Student: How can an antibody grip a site where acidic and basic side chains, exposed backbone and hydrophobic patches lie side by side? The target is a bacterial HepT-like domain-containing protein.

Target: MRVLGSILHDFYTCIENIFRKIAINIDDELPSDPTWHSILLNRMSLNIANIRKNVINEDLKEILYDYLRFRHIFRNVYGFKLNWDKMGHLVKSIESTHKTTNKQITEFLEFLEKMQ

Starting antibody Fv: VH: EVQLQESGPSLVKPSQTLSLTCSVTGDSITSNYWSWIRKFPGNKLEYMGYILKRGRTKYHPSLKSRISITRDTSKNQYYLQLNSVTTEDTATYYCASNEGTVWGAGTTVTVSS VL: DIVLTQSPATLSVTPGDSVSLSCRASQSVDKYLHWYQQKSHESPRLLIKYASESVSGIPSRFSGSGSGTDFTLSINSVETEDFGMYFCQQSEYWPATFGGGTKLEIK

Tutor: It must match the charges and replace the hydrogen bonds that buried groups lose with water. All structures and outcomes here are computed predictions, not measurements. H: and L: mark the antibody's heavy and light chains, target residues have no prefix, and each chain is numbered sequentially.

Student: What comes of changing H:glutamate 99 to aspartate and H:threonine 101 to aspartate?

Tutor: H:Glu99 rests against Ala49, while H:Thr101 has no lasting contact. Predicted binding is essentially unchanged, so the start remains the running best. H:Asp99 only grazes Ala49 and H:Asp101 finds no partner, suggesting that both are peripheral.

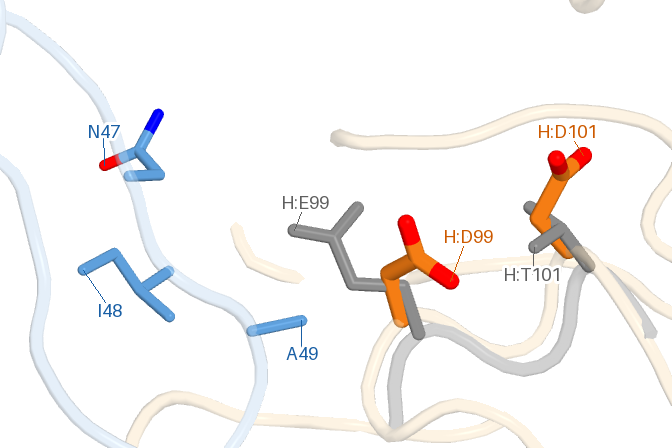
H:Glutamate 99 and H:threonine 101 to aspartate near Ala49, with old side chains gray, new ones orange and target residues blue. The close-ups each come from a single predicted structure, whose polar contacts are dashed; the discussion ignores those that don't recur across predictions.

Student: And H:leucine 52 to arginine with L:alanine 96 to aspartate?

Tutor: H:Leu52 lies against Asp28 and Ile51, and L:Ala96 brushes Asn50. The modelled interface deteriorates sharply. No reliable pose emerges; either mutation may bury a charge without a suitable partner.

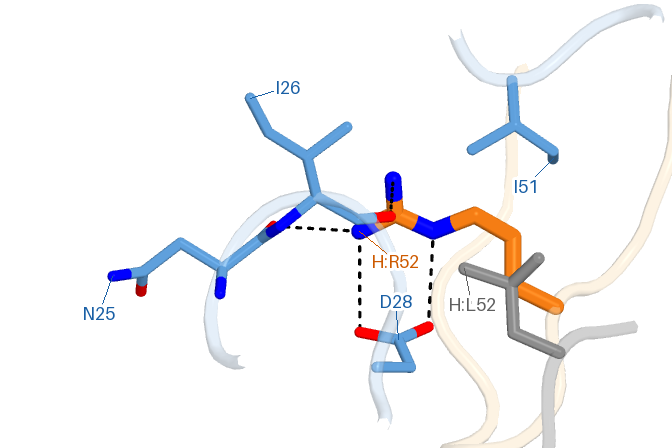
H:Leucine 52 to arginine beside Asp28 and Ile51.

Student: What if H:leucine 52 to arginine comes with L:serine 91 to alanine instead?

Tutor: L:Ser91 sits against Asn50. This pair is also strongly disfavored by the calculation, with no dependable pose. Suspicion falls on the shared arginine, a poor match for hydrophobic Ile51.

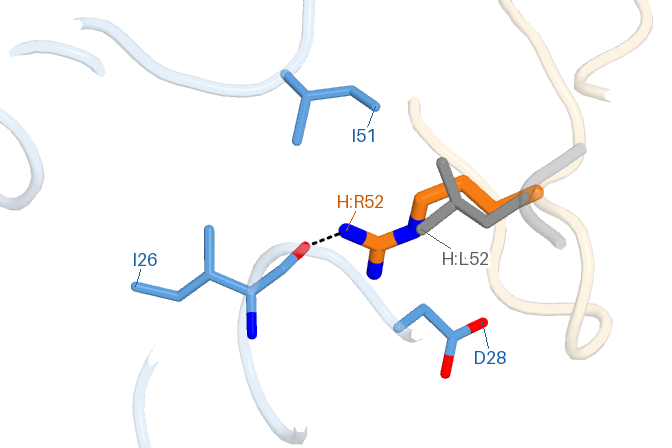
H:Leucine 52 to arginine among Ile26, Asp28 and Ile51.

Student: How about H:tyrosine 33 to phenylalanine and H:glycine 55 to phenylalanine?

Tutor: H:Tyr33 hydrogen-bonds to Arg43 and the Asp27 backbone while covering Ile48 and Ile51. H:Gly55 skims Asp28. Predicted binding is greatly reduced, and the placement becomes uncertain. Losing the hydroxyl or crowding the loop at the glycine could each explain it.

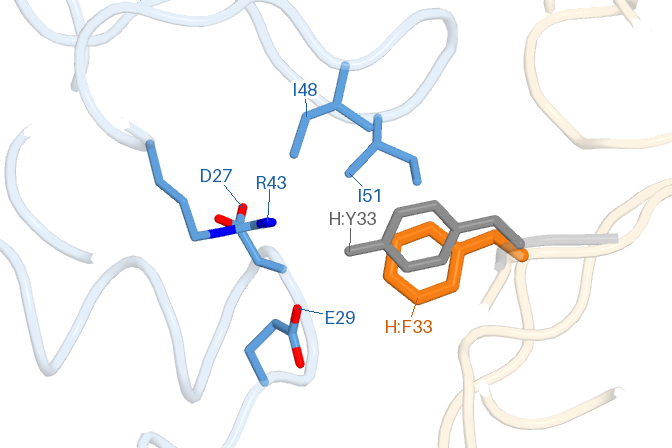
H:Tyrosine 33 to phenylalanine near Asp27 and Arg43, overlaid on the earlier pose.

Student: What about H:tyrosine 50 to histidine with L:serine 91 to threonine?

Tutor: Both touch Asn50; H:Tyr50 also bonds to its backbone and meets Ile51. The modelled interface holds about level, and the pair is not kept. Histidine touches both residues without that bond, while threonine grazes Ala49 and Asn50, so the bond seems dispensable.

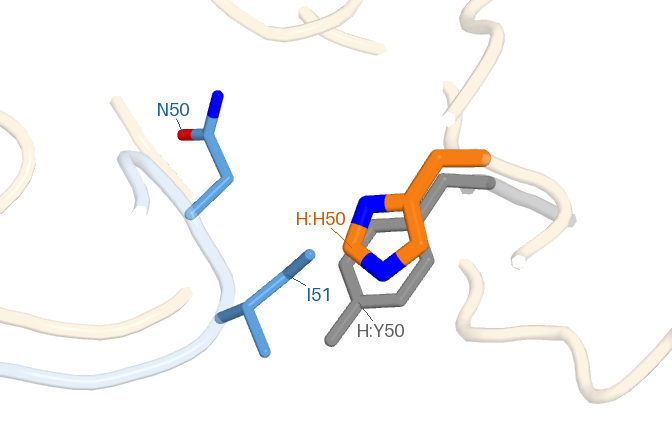
H:Tyrosine 50 to histidine beside Asn50 and Ile51.

Student: And L:tyrosine 93 to phenylalanine with L:alanine 96 to arginine?

Tutor: L:Tyr93 just reaches Lys114 and Met115, as L:Ala96 does Asn50. The calculation heavily disfavors the pair and settles on no clear pose. Perhaps there is no room for arginine beside Asn50.

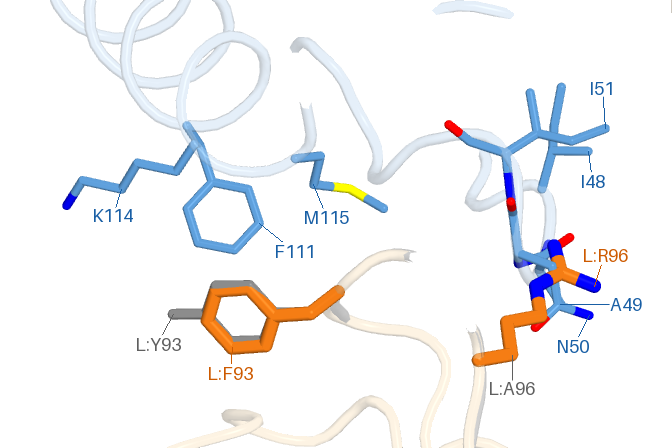
L:Tyrosine 93 to phenylalanine and L:alanine 96 to arginine near Lys114 and Asn50, overlaid on the earlier pose.

Student: What happens with H:lysine 53 to aspartate and L:glutamate 92 to phenylalanine?

Tutor: H:Lys53 forms a salt bridge with Glu29, though close to positive Arg43. L:Glu92 pairs with the target's Lys53 and touches Phe111. Predicted binding is severely reduced. No trustworthy pose remains, plausibly because both bridges go and aspartate would repel Glu29.

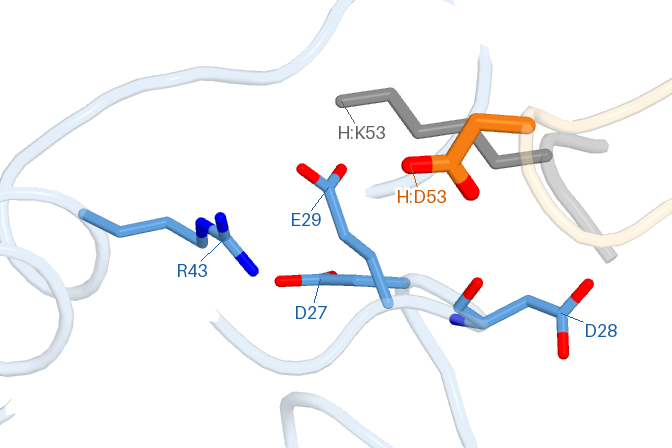
H:Lysine 53 to aspartate near Glu29 and Arg43.

Student: And H:arginine 56 to aspartate with L:tyrosine 93 to threonine?

Tutor: H:Arg56 makes a salt bridge to Asp28 and bonds to the Asn25 backbone; L:Tyr93 skims Lys114 and Met115. The modelled interface deteriorates badly, leaving the pose unresolved. An acid facing Asp28 is a likely contributor.

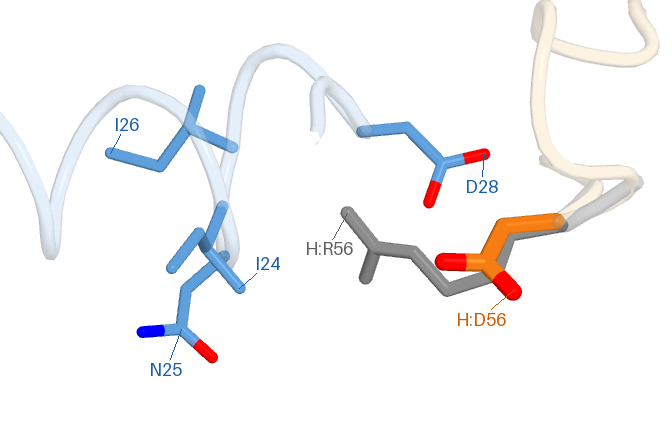
H:Arginine 56 to aspartate near Asn25 and Asp28, overlaid on the earlier pose.

Student: What of H:glutamate 99 to aspartate with L:glutamate 92 to tyrosine?

Tutor: The former glutamate touches Ala49, the latter Lys53 and Phe111. Predicted binding stays about the same, and the running best stands. Aspartate brushes Ala49, while tyrosine keeps Phe111 without the salt bridge. That bridge looks expendable, hinting that reversing the charge of H:Lys53 matters more.

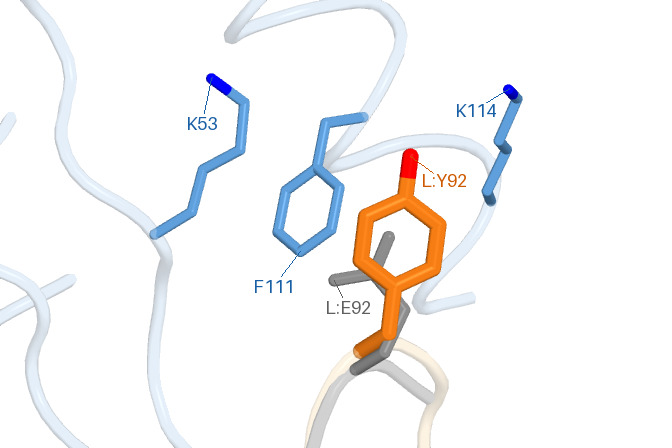
L:Glutamate 92 to tyrosine beside Lys53 and Phe111.

Student: How do L:tyrosine 32 to alanine and L:serine 91 to glycine fare?

Tutor: L:Tyr32 hydrogen-bonds to Asn47 and Asn54 and leans on Lys53; L:Ser91 meets Asn50. The modelled interface improves, making this the running best. Alanine loses contact and glycine only grazes Asn50, but L:Asp30 now pairs with Lys53 and L:Tyr93 reaches Phe111. Smaller side chains may let the light chain settle differently, although H:Tyr47 and H:Tyr50 lose their bonds to Asn50.

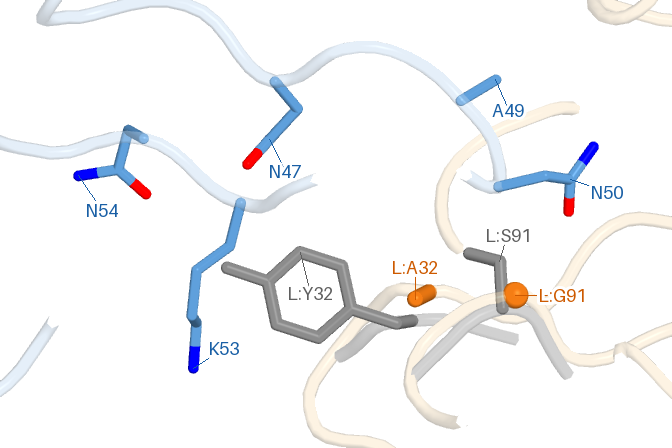
L:Tyrosine 32 to alanine and L:serine 91 to glycine near Asn47, Asn50 and Lys53.

Student: From there, what about H:arginine 56 to glutamine and L:glutamine 89 to histidine?

Tutor: H:Arg56 still holds Asn25 and Asp28, and L:Gln89 hydrogen-bonds to Asn50. The calculation strongly disfavors this trial, giving no convincing pose. Glutamine cannot supply arginine's charge, and histidine may misplace the bond to Asn50.

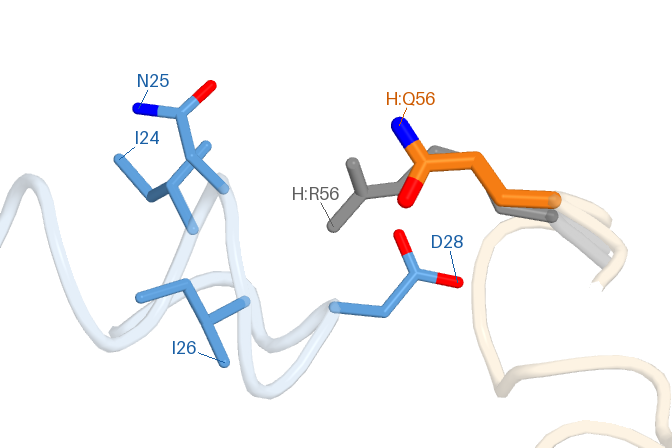
H:Arginine 56 to glutamine near Asn25 and Asp28, overlaid on the earlier pose.

Student: And H:lysine 53 to arginine with H:arginine 56 to serine?

Tutor: The originals pair with Glu29 and Asp28, respectively. Predicted binding is much reduced. H:Arg53 keeps the Glu29 bridge, while H:Ser56 hydrogen-bonds to Asp28 but loses the charge pairing and the Asn25 bond. That makes serine the likelier cause.

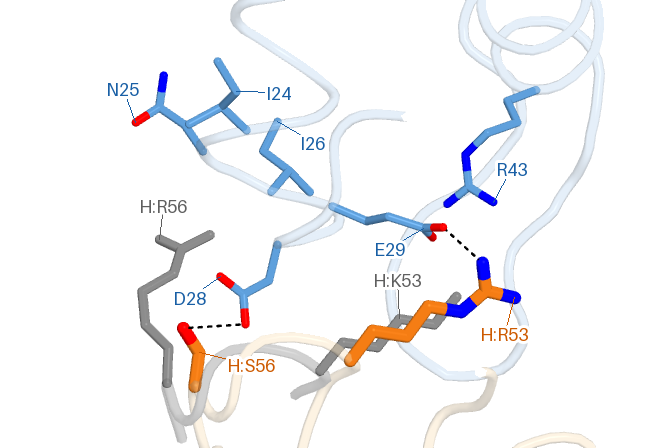
H:Lysine 53 to arginine and H:arginine 56 to serine around Asp28 and Glu29.

Student: What about H:leucine 52 to tyrosine with L:tyrosine 93 to histidine?

Tutor: H:Leu52 contacts Asp28 and Ile51, and L:Tyr93 now rests on Phe111. The modelled interface deteriorates steeply. H:Tyr52 keeps the same neighbors, histidine shifts to Lys114, and contacts even appear elsewhere, so the contacts do not readily explain the loss.

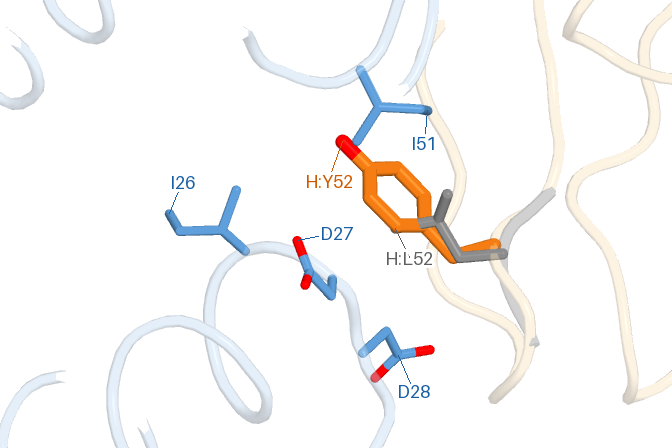
H:Leucine 52 to tyrosine beside Asp28 and Ile51.

Student: And H:tyrosine 50 to asparagine with H:arginine 54 to lysine?

Tutor: H:Tyr50 leans on Ile51. H:Arg54 lies along Asp28, Glu29 and Leu30, its backbone bonding to Asp28. Predicted binding is improved, and both mutations join the running best. Asparagine scarcely reaches Ile51 and lysine keeps only the Asp28 contacts, but Lys114 gains a salt bridge with L:Glu92 and a backbone-to-backbone bond with L:Trp94. Trimming the heavy chain may allow this light-chain fit.

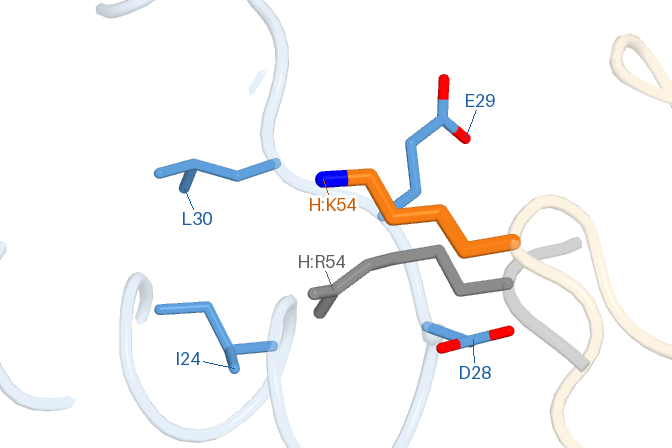
H:Arginine 54 to lysine near Asp28, Glu29 and Leu30.

Student: What follows from H:lysine 54 to asparagine and H:glycine 55 to arginine?

Tutor: Both originals bond to Asp28 through their backbones. The pair is heavily disfavored by the calculation, with no reliable placement. Glycine permits unusual backbone angles, so replacing it may distort this loop.

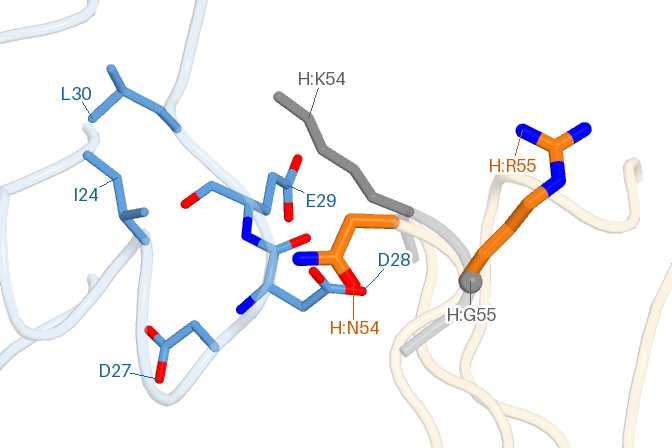
H:Lysine 54 to asparagine and H:glycine 55 to arginine near Asp28, overlaid on the earlier pose.

Student: How about H:leucine 52 to isoleucine with L:tyrosine 93 to arginine?

Tutor: H:Leu52 still meets Asp28 and Ile51, while L:Tyr93 now lies against Lys114. Predicted binding is sharply reduced and the pose uncertain. Arginine may repel Lys114, or isoleucine's branching may fit poorly.

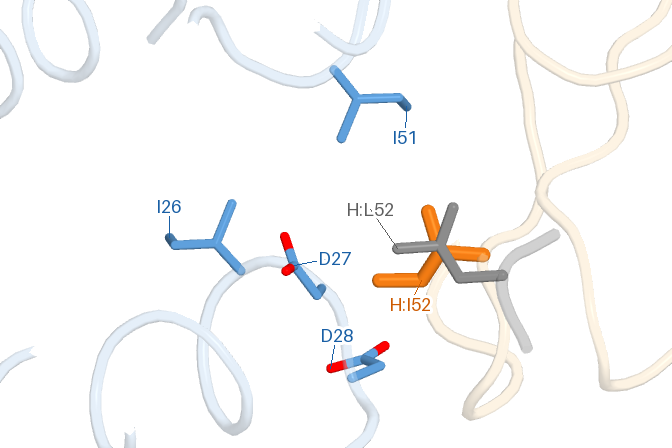
H:Leucine 52 to isoleucine beside Asp28 and Ile51.

Student: And L:glycine 91 to tyrosine with L:tyrosine 93 to histidine?

Tutor: L:Gly91 brushes Asn50 and Met115, and L:Tyr93 touches Lys114. The modelled interface deteriorates greatly. L:Tyr91 presses on Ala49 and Asn50, histidine grazes Phe111 and Met115, and L:Glu92 loses Lys114. The added ring may wedge the loop away.

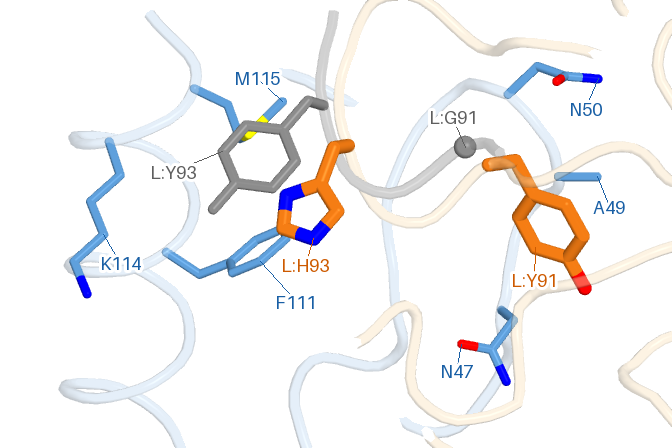
L:Glycine 91 to tyrosine and L:tyrosine 93 to histidine near Asn50, Phe111 and Lys114.

Student: Which design comes out best overall?

Tutor: The one combining L:Ala32, L:Gly91, H:Asn50 and H:Lys54. Its predicted binding is far better than the start's, with moderate confidence in the modelled interface.

Final design: VH: EVQLQESGPSLVKPSQTLSLTCSVTGDSITSNYWSWIRKFPGNKLEYMGNILKKGRTKYHPSLKSRISITRDTSKNQYYLQLNSVTTEDTATYYCASNEGTVWGAGTTVTVSS VL: DIVLTQSPATLSVTPGDSVSLSCRASQSVDKALHWYQQKSHESPRLLIKYASESVSGIPSRFSGSGSGTDFTLSINSVETEDFGMYFCQQGEYWPATFGGGTKLEIK

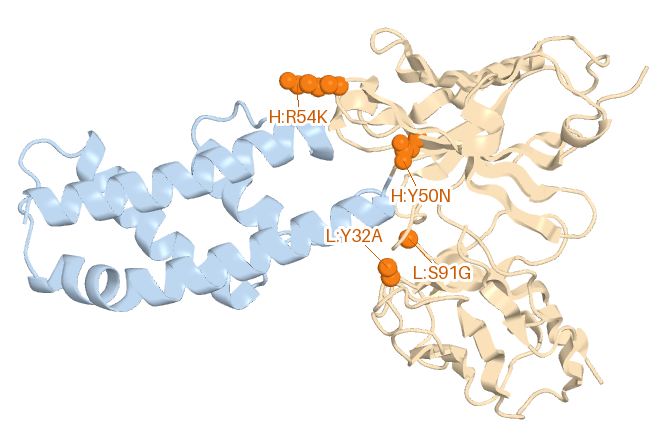
The final complex, with target pale blue, antibody pale orange and mutated side chains as orange spheres.

Student: So what does this target want from a binder?

Tutor: Every trial pairs two mutations, so individual roles are inferred. Along Asn25 to Glu29, the predictions favor a basic loop rich in hydrogen bonds: H:Lys53 facing Glu29, backbone from H:54 to H:56 holding Asp28, and H:Arg56 reaching the target's backbone. Beside it, they favor H:Leu52 and H:Tyr33 covering Ile51, with the tyrosine also bonding to the Asp27 backbone.

The favored model meets Asn50 with polar H:Asn98 and L:Gln89, and the target's lysines with acidic L:Asp30 and L:Glu92, while aromatic L:Tyr93 and L:Trp94 lie against Lys114 and Met115. Smaller residues at L:32, L:91, H:50 and H:54 are favored in the pairs tried, even at the cost of direct contacts. The predictions argue against acids facing Asp28 or Glu29, charge at L:96, bulk at H:55 or L:91, and replacing H:Leu52, H:Arg56 or L:Tyr93.